Client: A glutamate sits among phenylalanines on the strands of my target, a catechol 2,3-dioxygenase-like lactoylglutathione lyase family enzyme. How does my 84-residue minibinder meet it?

Target: MNQPHIAGIAPFFIVSNVTTAISFYLEKLGFDTVFQEPDHDPFFAIVQRDGAMIFLKSVSGDPLPNYKQAPDARWDAYVSVPDPDTLAAEFISRGVSFTVPLQNTPDGLRGFELADADGYILFFGHPG

Starting binder: SEREMKERAASAIRENIRRLKEELGMSDEAVAELLAVADTVVRRSKADVIKSLAAVVRSHGYKGEELVYIMIELAGPLAGLPAN

The predicted pose of the binder on its target:
Amino acid sequence: MNQPHIAGIAPFFIVSNVTTAISFYLEKLGFDTVFQEPDHDPFFAIVQRDGAMIFLKSVSGDPLPNYKQAPDARWDAYVSVPDPDTLAAEFISRGVSFTVPLQNTPDGLRGFELADADGYILFFGHPG
Amino acid sequence: SEREMKERAASAIRENIRRLKEELGMSDEAVAELLAVADTVVRRSKADVIKSLAAVVRSHGYKGEELVYIMIELAGPLAGLPAN
Repeated sequence: MNQPHIAGIAPFFIVSNVTTAISFYLEKLGFDTVFQEPDHDPFFAIVQRDGAMIFLKSVSGDPLPNYKQAPDARWDAYVSVPDPDTLAAEFISRGVSFTVPLQNTPDGLRGFELADADGYILFFGHPG
Repeated sequence: SEREMKERAASAIRENIRRLKEELGMSDEAVAELLAVADTVVRRSKADVIKSLAAVVRSHGYKGEELVYIMIELAGPLAGLPAN
């Protein structure tokens, strides 16, 4: 039996400065850089933590997070986290400020939200 | 299964290597080295595989936008895999 299924998704963000974006994901969120080009002052990178992978590229245009286009927009990425409580504690210890604190939401999720260096909103959580 | 996902990713990378050879005129040596890395996908972390692919592509003189294009094509199939 060959049933189609989707195994995952990896956001590709246009960022204003790739070095700055790398620093945020590494220092604040505990990601690692698995590729960048060039080695100094890159315009492209791939960062990764566990199963999450994010592509980062700078271009001539500005980053455009969802909320800048529509004030009632939701997150730019949903990050599935089995234990959002432990991860929230780690991120707090790294100095992260959450745009939405760890909570159970009326729509049935448990998690938190934060903005990256370019204002992209990431939700980290799990259906509650 | 996790092994089946890794096997499918390896197959996609091999297909993309074949396409990149035709599109960019990659040398037989570069293709062989990349295929050897693709053969390790089932037993290595995706981070290690991506780093090995990048090292091979750089060693054959690819840089800038062309290197980025190659890496998007080679790393993309790994995006949905677990870390290990």

Consultant: Its third and fourth helices lie against those strands, and an arginine pairs with the glutamate. Every structure and binding outcome here is computed rather than measured. Each round makes substitutions in the parent, the best binder so far.

Client: What comes of Lys46Glu, Glu65Leu, Val68Pro and Met71Phe?

Consultant: Predicted affinity falls sharply. In the parent, Lys46 hydrogen-bonds to the target's Gly51 backbone, Glu65 pairs with target Lys57, and Val68 and Met71 rest on target phenylalanines. The variant cannot be placed reliably, so its contacts are unknown. Proline may disrupt helix 4, but any of the four could contribute.

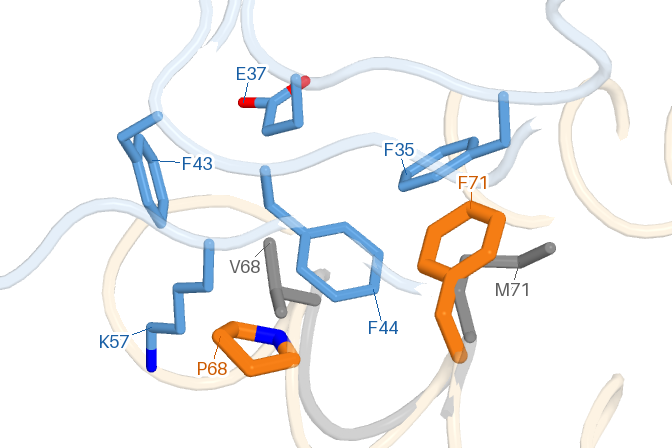
Val68Pro and Met71Phe laid onto the parent's pose near target Phe35, Glu37, Phe43 and Phe44, with old side chains gray, new ones orange and target residues blue. Dashes in these pictures mark polar contacts in a single prediction; the description keeps to bonds found in a majority of the models.

Client: And Ala12Met with Ala47Lys?

Consultant: This ranks higher and becomes the parent. On helix 3, Ala47 hardly reaches the target, whereas lysine forms a salt bridge with target Asp32 and lies against target Val34. That plausibly helps, though Met12, without a steady contact itself, may act indirectly. Binder Arg8 also gains a hydrogen bond to target His5, while Ile50 and Lys51 lose some packing.

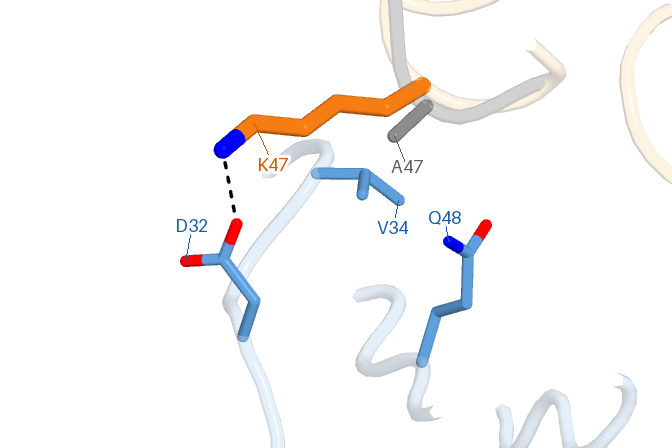
Ala47Lys beside target Asp32, Val34 and Gln48.

Client: What about Arg8Lys, Met71Gln, Ile72Val and Leu81Glu?

Consultant: They are predicted to destabilize the complex. Lys8 loses the hydrogen bond to target His5, Gln71 puts a polar group on target Phe35, and Val72 trades target Phe12 for Phe55. Glu81 stays peripheral. Poorer nonpolar cover of the rings may be the cost.

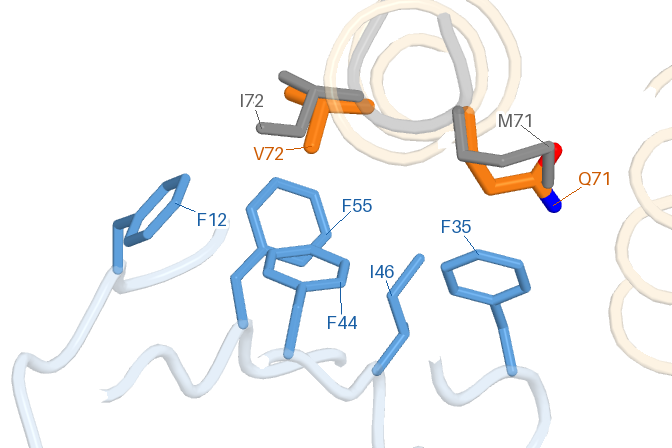
Ile72Val and Met71Gln with target Phe12, Phe35, Phe44 and Phe55.

Client: How do Arg8Ser and Lys47Tyr fare?

Consultant: The pair ranks lower. Tyrosine still leans on target Val34 but lacks the charge to pair with target Asp32, and serine lets go of target His5. Either loss could matter.

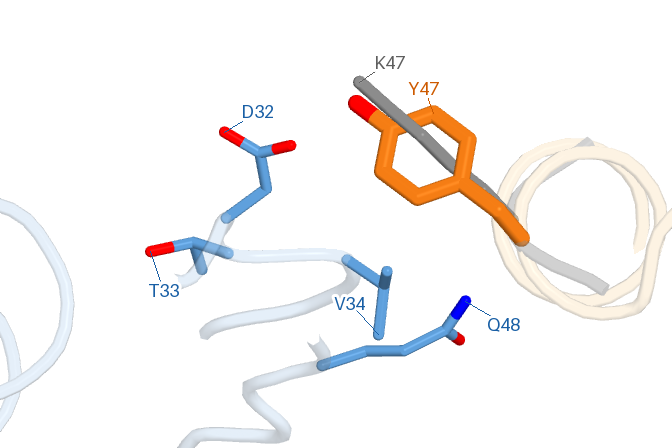
Lys47Tyr near target Asp32 and Val34.

Client: And Arg8Gln with Gly64Glu?

Consultant: Predicted affinity falls steeply. Gln8 still hydrogen-bonds to target His5. In the loop before helix 4, however, Gly64's backbone hydrogen bond to target Glu37 gives way to an acidic side chain beside that glutamate, and the like charges probably repel.

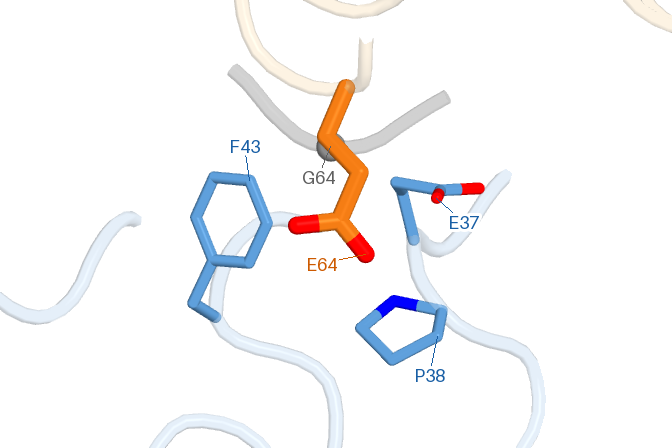
Gly64Glu beside target Glu37, Pro38 and Phe43.

Client: What do Ile50Met and Glu65Val do?

Consultant: The design ranks lower. Position 50 keeps its contact with target Val34, and position 65 with target Phe43, but the salt bridge to target Lys57 disappears. That loss cannot be separated from any change in fit at position 50.

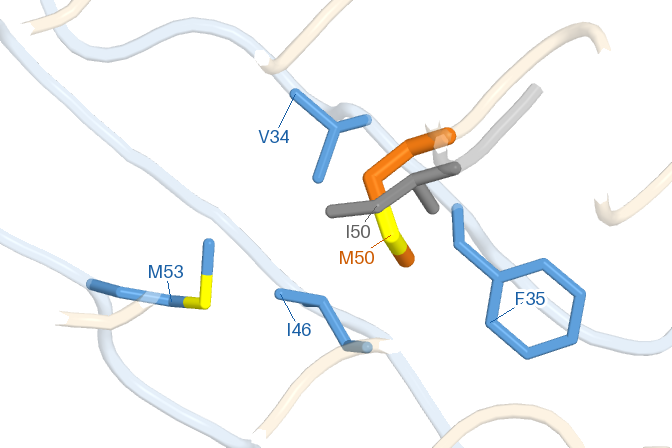
Ile50Met with target Val34, Phe35, Ile46 and Met53.

Client: How about Gly64Tyr and Ala79Leu?

Consultant: They are predicted to destabilize the complex greatly. The binder sits differently: Tyr64 meets target Phe44 instead of bonding to target Glu37, and position 79 moves from near target Met53 onto target Asp32, Val34 and Gln48. The original arrangement may lack room for this bulk.

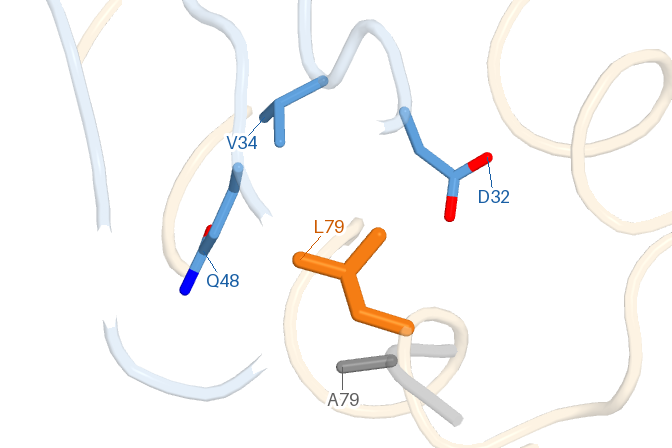
Ala79Leu near target Asp32, Val34 and Gln48, with the parent laid onto the new pose.

Client: And Val57Ala, Lys63Thr, Leu81Val and Ala83Gly?

Consultant: Predicted affinity rises, and all four carry forward into a new parent. Ala83 merely rests against target Asp50, whereas Gly83 forms a backbone-to-backbone hydrogen bond with it. Binder Gly80 gains a similar bond with target Gly51, and Ala79 settles on target Met53. Positions 57, 63 and 81 have little or no contact before or after. Glycine's flexibility may let the tail lie closer, though its effect is not isolated.

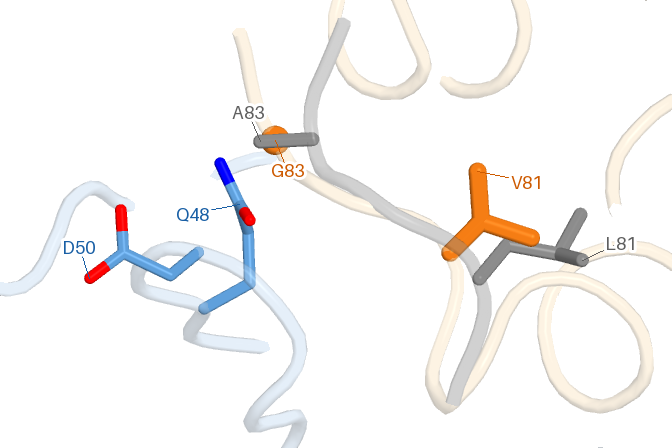
Ala83Gly and Leu81Val beside target Gln48 and Asp50.

Client: What follows from Glu4Gln, Met71Ile, Ile72Lys and Leu78Val?

Consultant: The variant ranks far lower. Lys72 meets the same target rings as isoleucine, Phe12, Phe44 and Phe55, and a charge there is probably costly. Ile71 stays on target Phe35, Val78 loses a faint contact, and position 4 remains unengaged. Binder Gly80's backbone bond also goes.

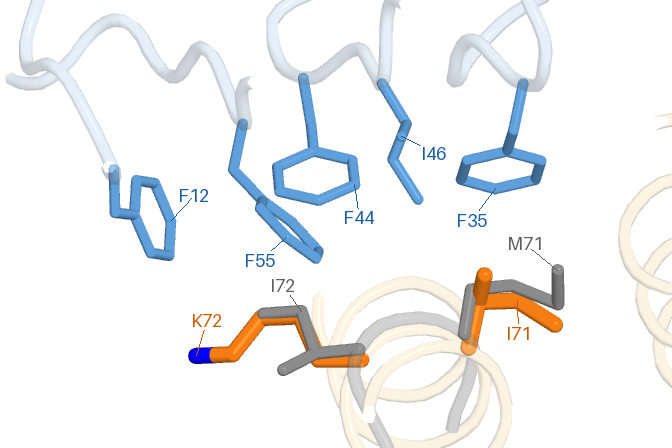
Ile72Lys and Met71Ile among target Phe12, Phe35, Phe44 and Phe55.

Client: And Arg8Val, Ala75Leu, Leu78Val and Ala79Glu?

Consultant: There is a large fall in predicted affinity. Glu79 loses alanine's packing against target Met53, a nonpolar neighbor that likely suits a charge poorly. Val8 and Val78 hold no steady contact, Leu75 only grazes target Ile46, and binder Lys46 loses its grip on target Gln48, Asp50 and Met53.

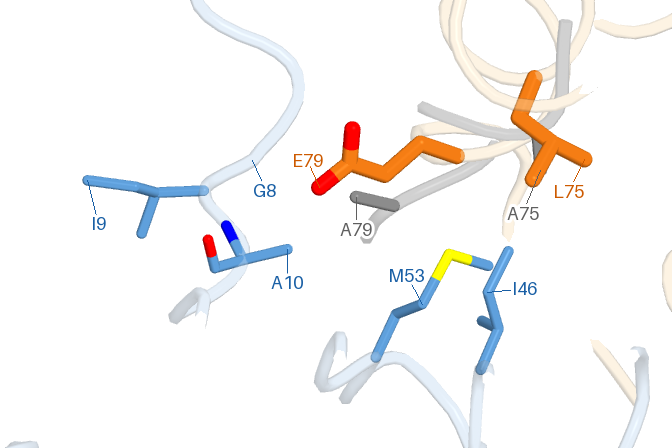
Ala79Glu and Ala75Leu near target Ile9, Ala10, Ile46 and Met53.

Client: What happens with Gly80Tyr and Gly83Tyr?

Consultant: Together they rank lower. The backbone bonds to target Gly51 and Asp50 both vanish. Tyr80 reaches target Ala7 and Gly8 instead, apparently without making up the loss, and Tyr83 finds no lasting partner.

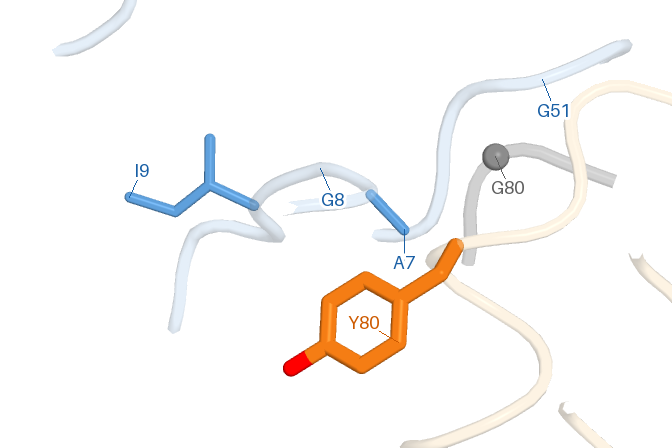
Gly80Tyr with target Ala7, Gly8 and Gly51.

Client: And Val68Ile with Gly80Val?

Consultant: These are predicted to destabilize the complex severely. Ile68 keeps valine's contacts with target Glu37, Phe43 and Phe44, though binder Glu65 slips off that Phe43. Val80 exchanges the bond to target Gly51 for contact with target Ala7 and Gly8. A disturbed tail, crowding at position 68, or both could be responsible.

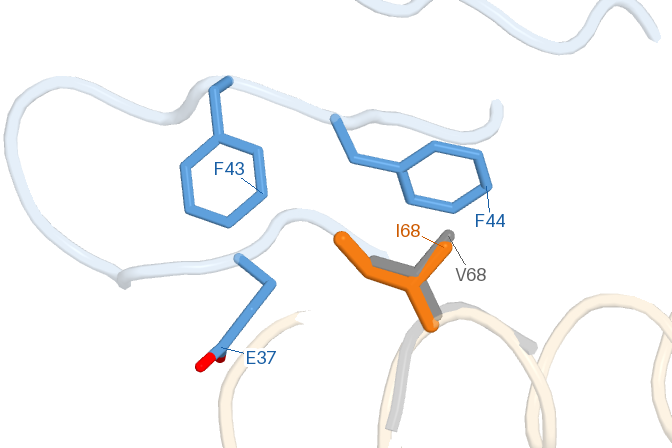
Val68Ile against target Glu37, Phe43 and Phe44.

Client: How do Glu65Asp and Leu67Gln compare with the parent?

Consultant: Predicted affinity falls. The shorter Asp65 loses the salt bridge to target Lys57 and only brushes target Phe43. Gln67 keeps leucine's contacts with target Phe35 and Glu37, but its amide probably suits the ring less well.

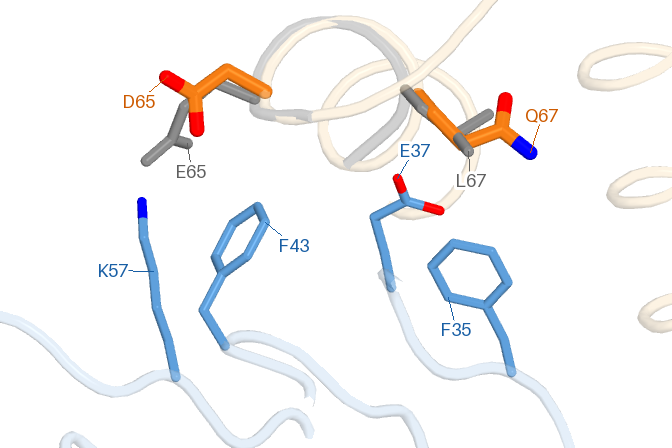
Leu67Gln and Glu65Asp with target Phe35, Glu37, Phe43 and Lys57.

Client: What about Arg8Tyr and Lys47Arg?

Consultant: The ranking is about level, so the parent stays. Arg47 preserves the salt bridge to target Asp32 and the contact with target Val34, suggesting either positive side chain serves. Tyr8 leaves target His5 for target Gln3 and Ala7.

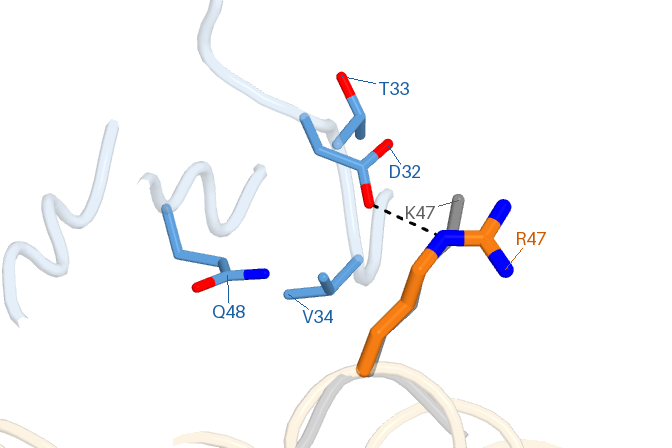
Lys47Arg beside target Asp32 and Val34.

Client: And Arg8Ser, Lys51Arg, Glu65Asp and Ala79Val?

Consultant: Predicted affinity is essentially unchanged, and none is kept. The links to target His5 and Lys57 go, as does binder Gly83's backbone bond. Meanwhile Arg51 gains a hydrogen bond to the target's Thr33 backbone, and Val79 extends its packing beyond target Met53 to target Gly8, Ile9 and Ala10. Gains may offset losses, or Arg8Ser and Glu65Asp may cost little, which would point to Lys47Tyr and Leu67Gln in their earlier rounds.

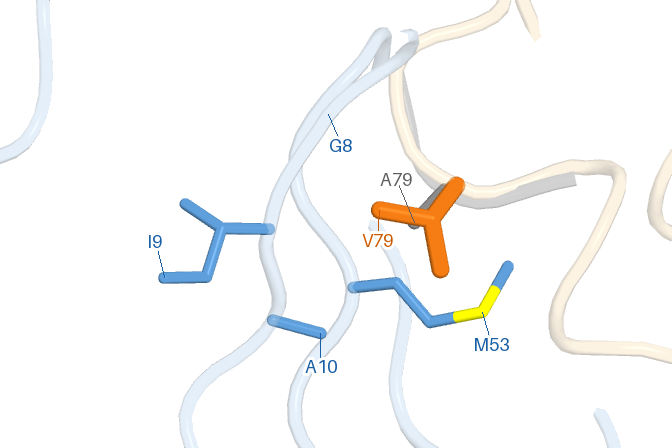
Ala79Val with target Gly8, Ile9, Ala10 and Met53.

Client: What comes of Arg8Gln, Gly64Lys, Leu67Ala and Gly80Gln?

Consultant: This ranks far lower. Lys64 lies against target Glu37 without glycine's backbone bond, Ala67 no longer reaches target Phe35, Gln80 loses the bond to target Gly51, and Gln8 scarcely meets target His5. Acidic, aromatic and basic replacements of Gly64 all accompany large falls, suggesting a need for glycine, though none comes alone.

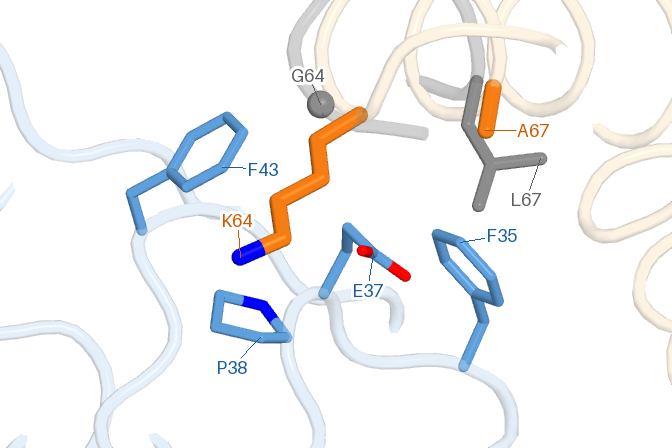
Gly64Lys and Leu67Ala near target Phe35, Glu37 and Phe43.

Client: Which design is best overall?

Consultant: The one carrying Ala12Met, Ala47Lys, Val57Ala, Lys63Thr, Leu81Val and Ala83Gly. It ranks far higher than the start, with a confidently predicted interface.

Its sequence: SEREMKERAASMIRENIRRLKEELGMSDEAVAELLAVADTVVRRSKKDVIKSLAAVARSHGYTGEELVYIMIELAGPLAGVPGN

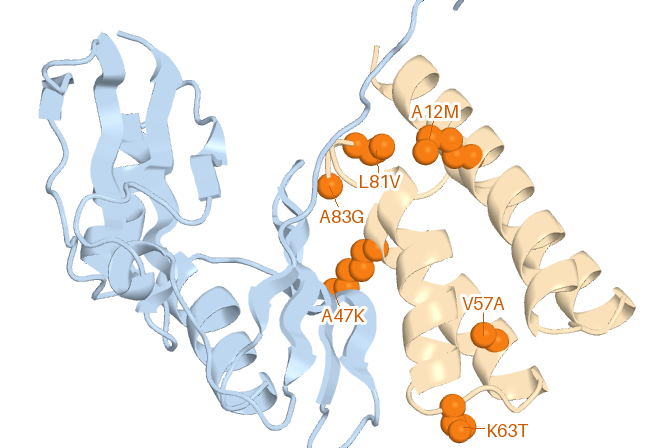
The whole final complex, target pale blue and binder pale orange, with side chains that differ from the start as orange spheres.

Client: So what does this target want from a binder?

Consultant: The predictions favor a nonpolar center. Binder Ala54, Leu67 and Met71 cover target Phe35, while Ile50 rests on target Val34. Binder Val68 and Ile72 between them cover target Phe12, Phe43, Phe44 and Phe55.

Around that center they favor complementary charges: lysine or arginine at binder position 47 for target Asp32, and probably glutamate at 65 for target Lys57, although aspartate is tolerated in one combination. Binder Arg58 pairs with target Glu37 and Asp39, but is never varied. Position 8 looks more forgiving.

They also favor close backbone contact, with glycines at binder positions 64, 80 and 83 bonding to target Glu37, Gly51 and Asp50. Nearby, binder Lys46 bonds to the target's Asp50 backbone, and a small nonpolar residue at 79 meets target Met53.

Because the substitutions come in groups, the cautions are inferences: avoid polar or charged side chains on the phenylalanines, an acid beside target Glu37 or Met53, proline within helix 4, and bulk in place of those loop glycines.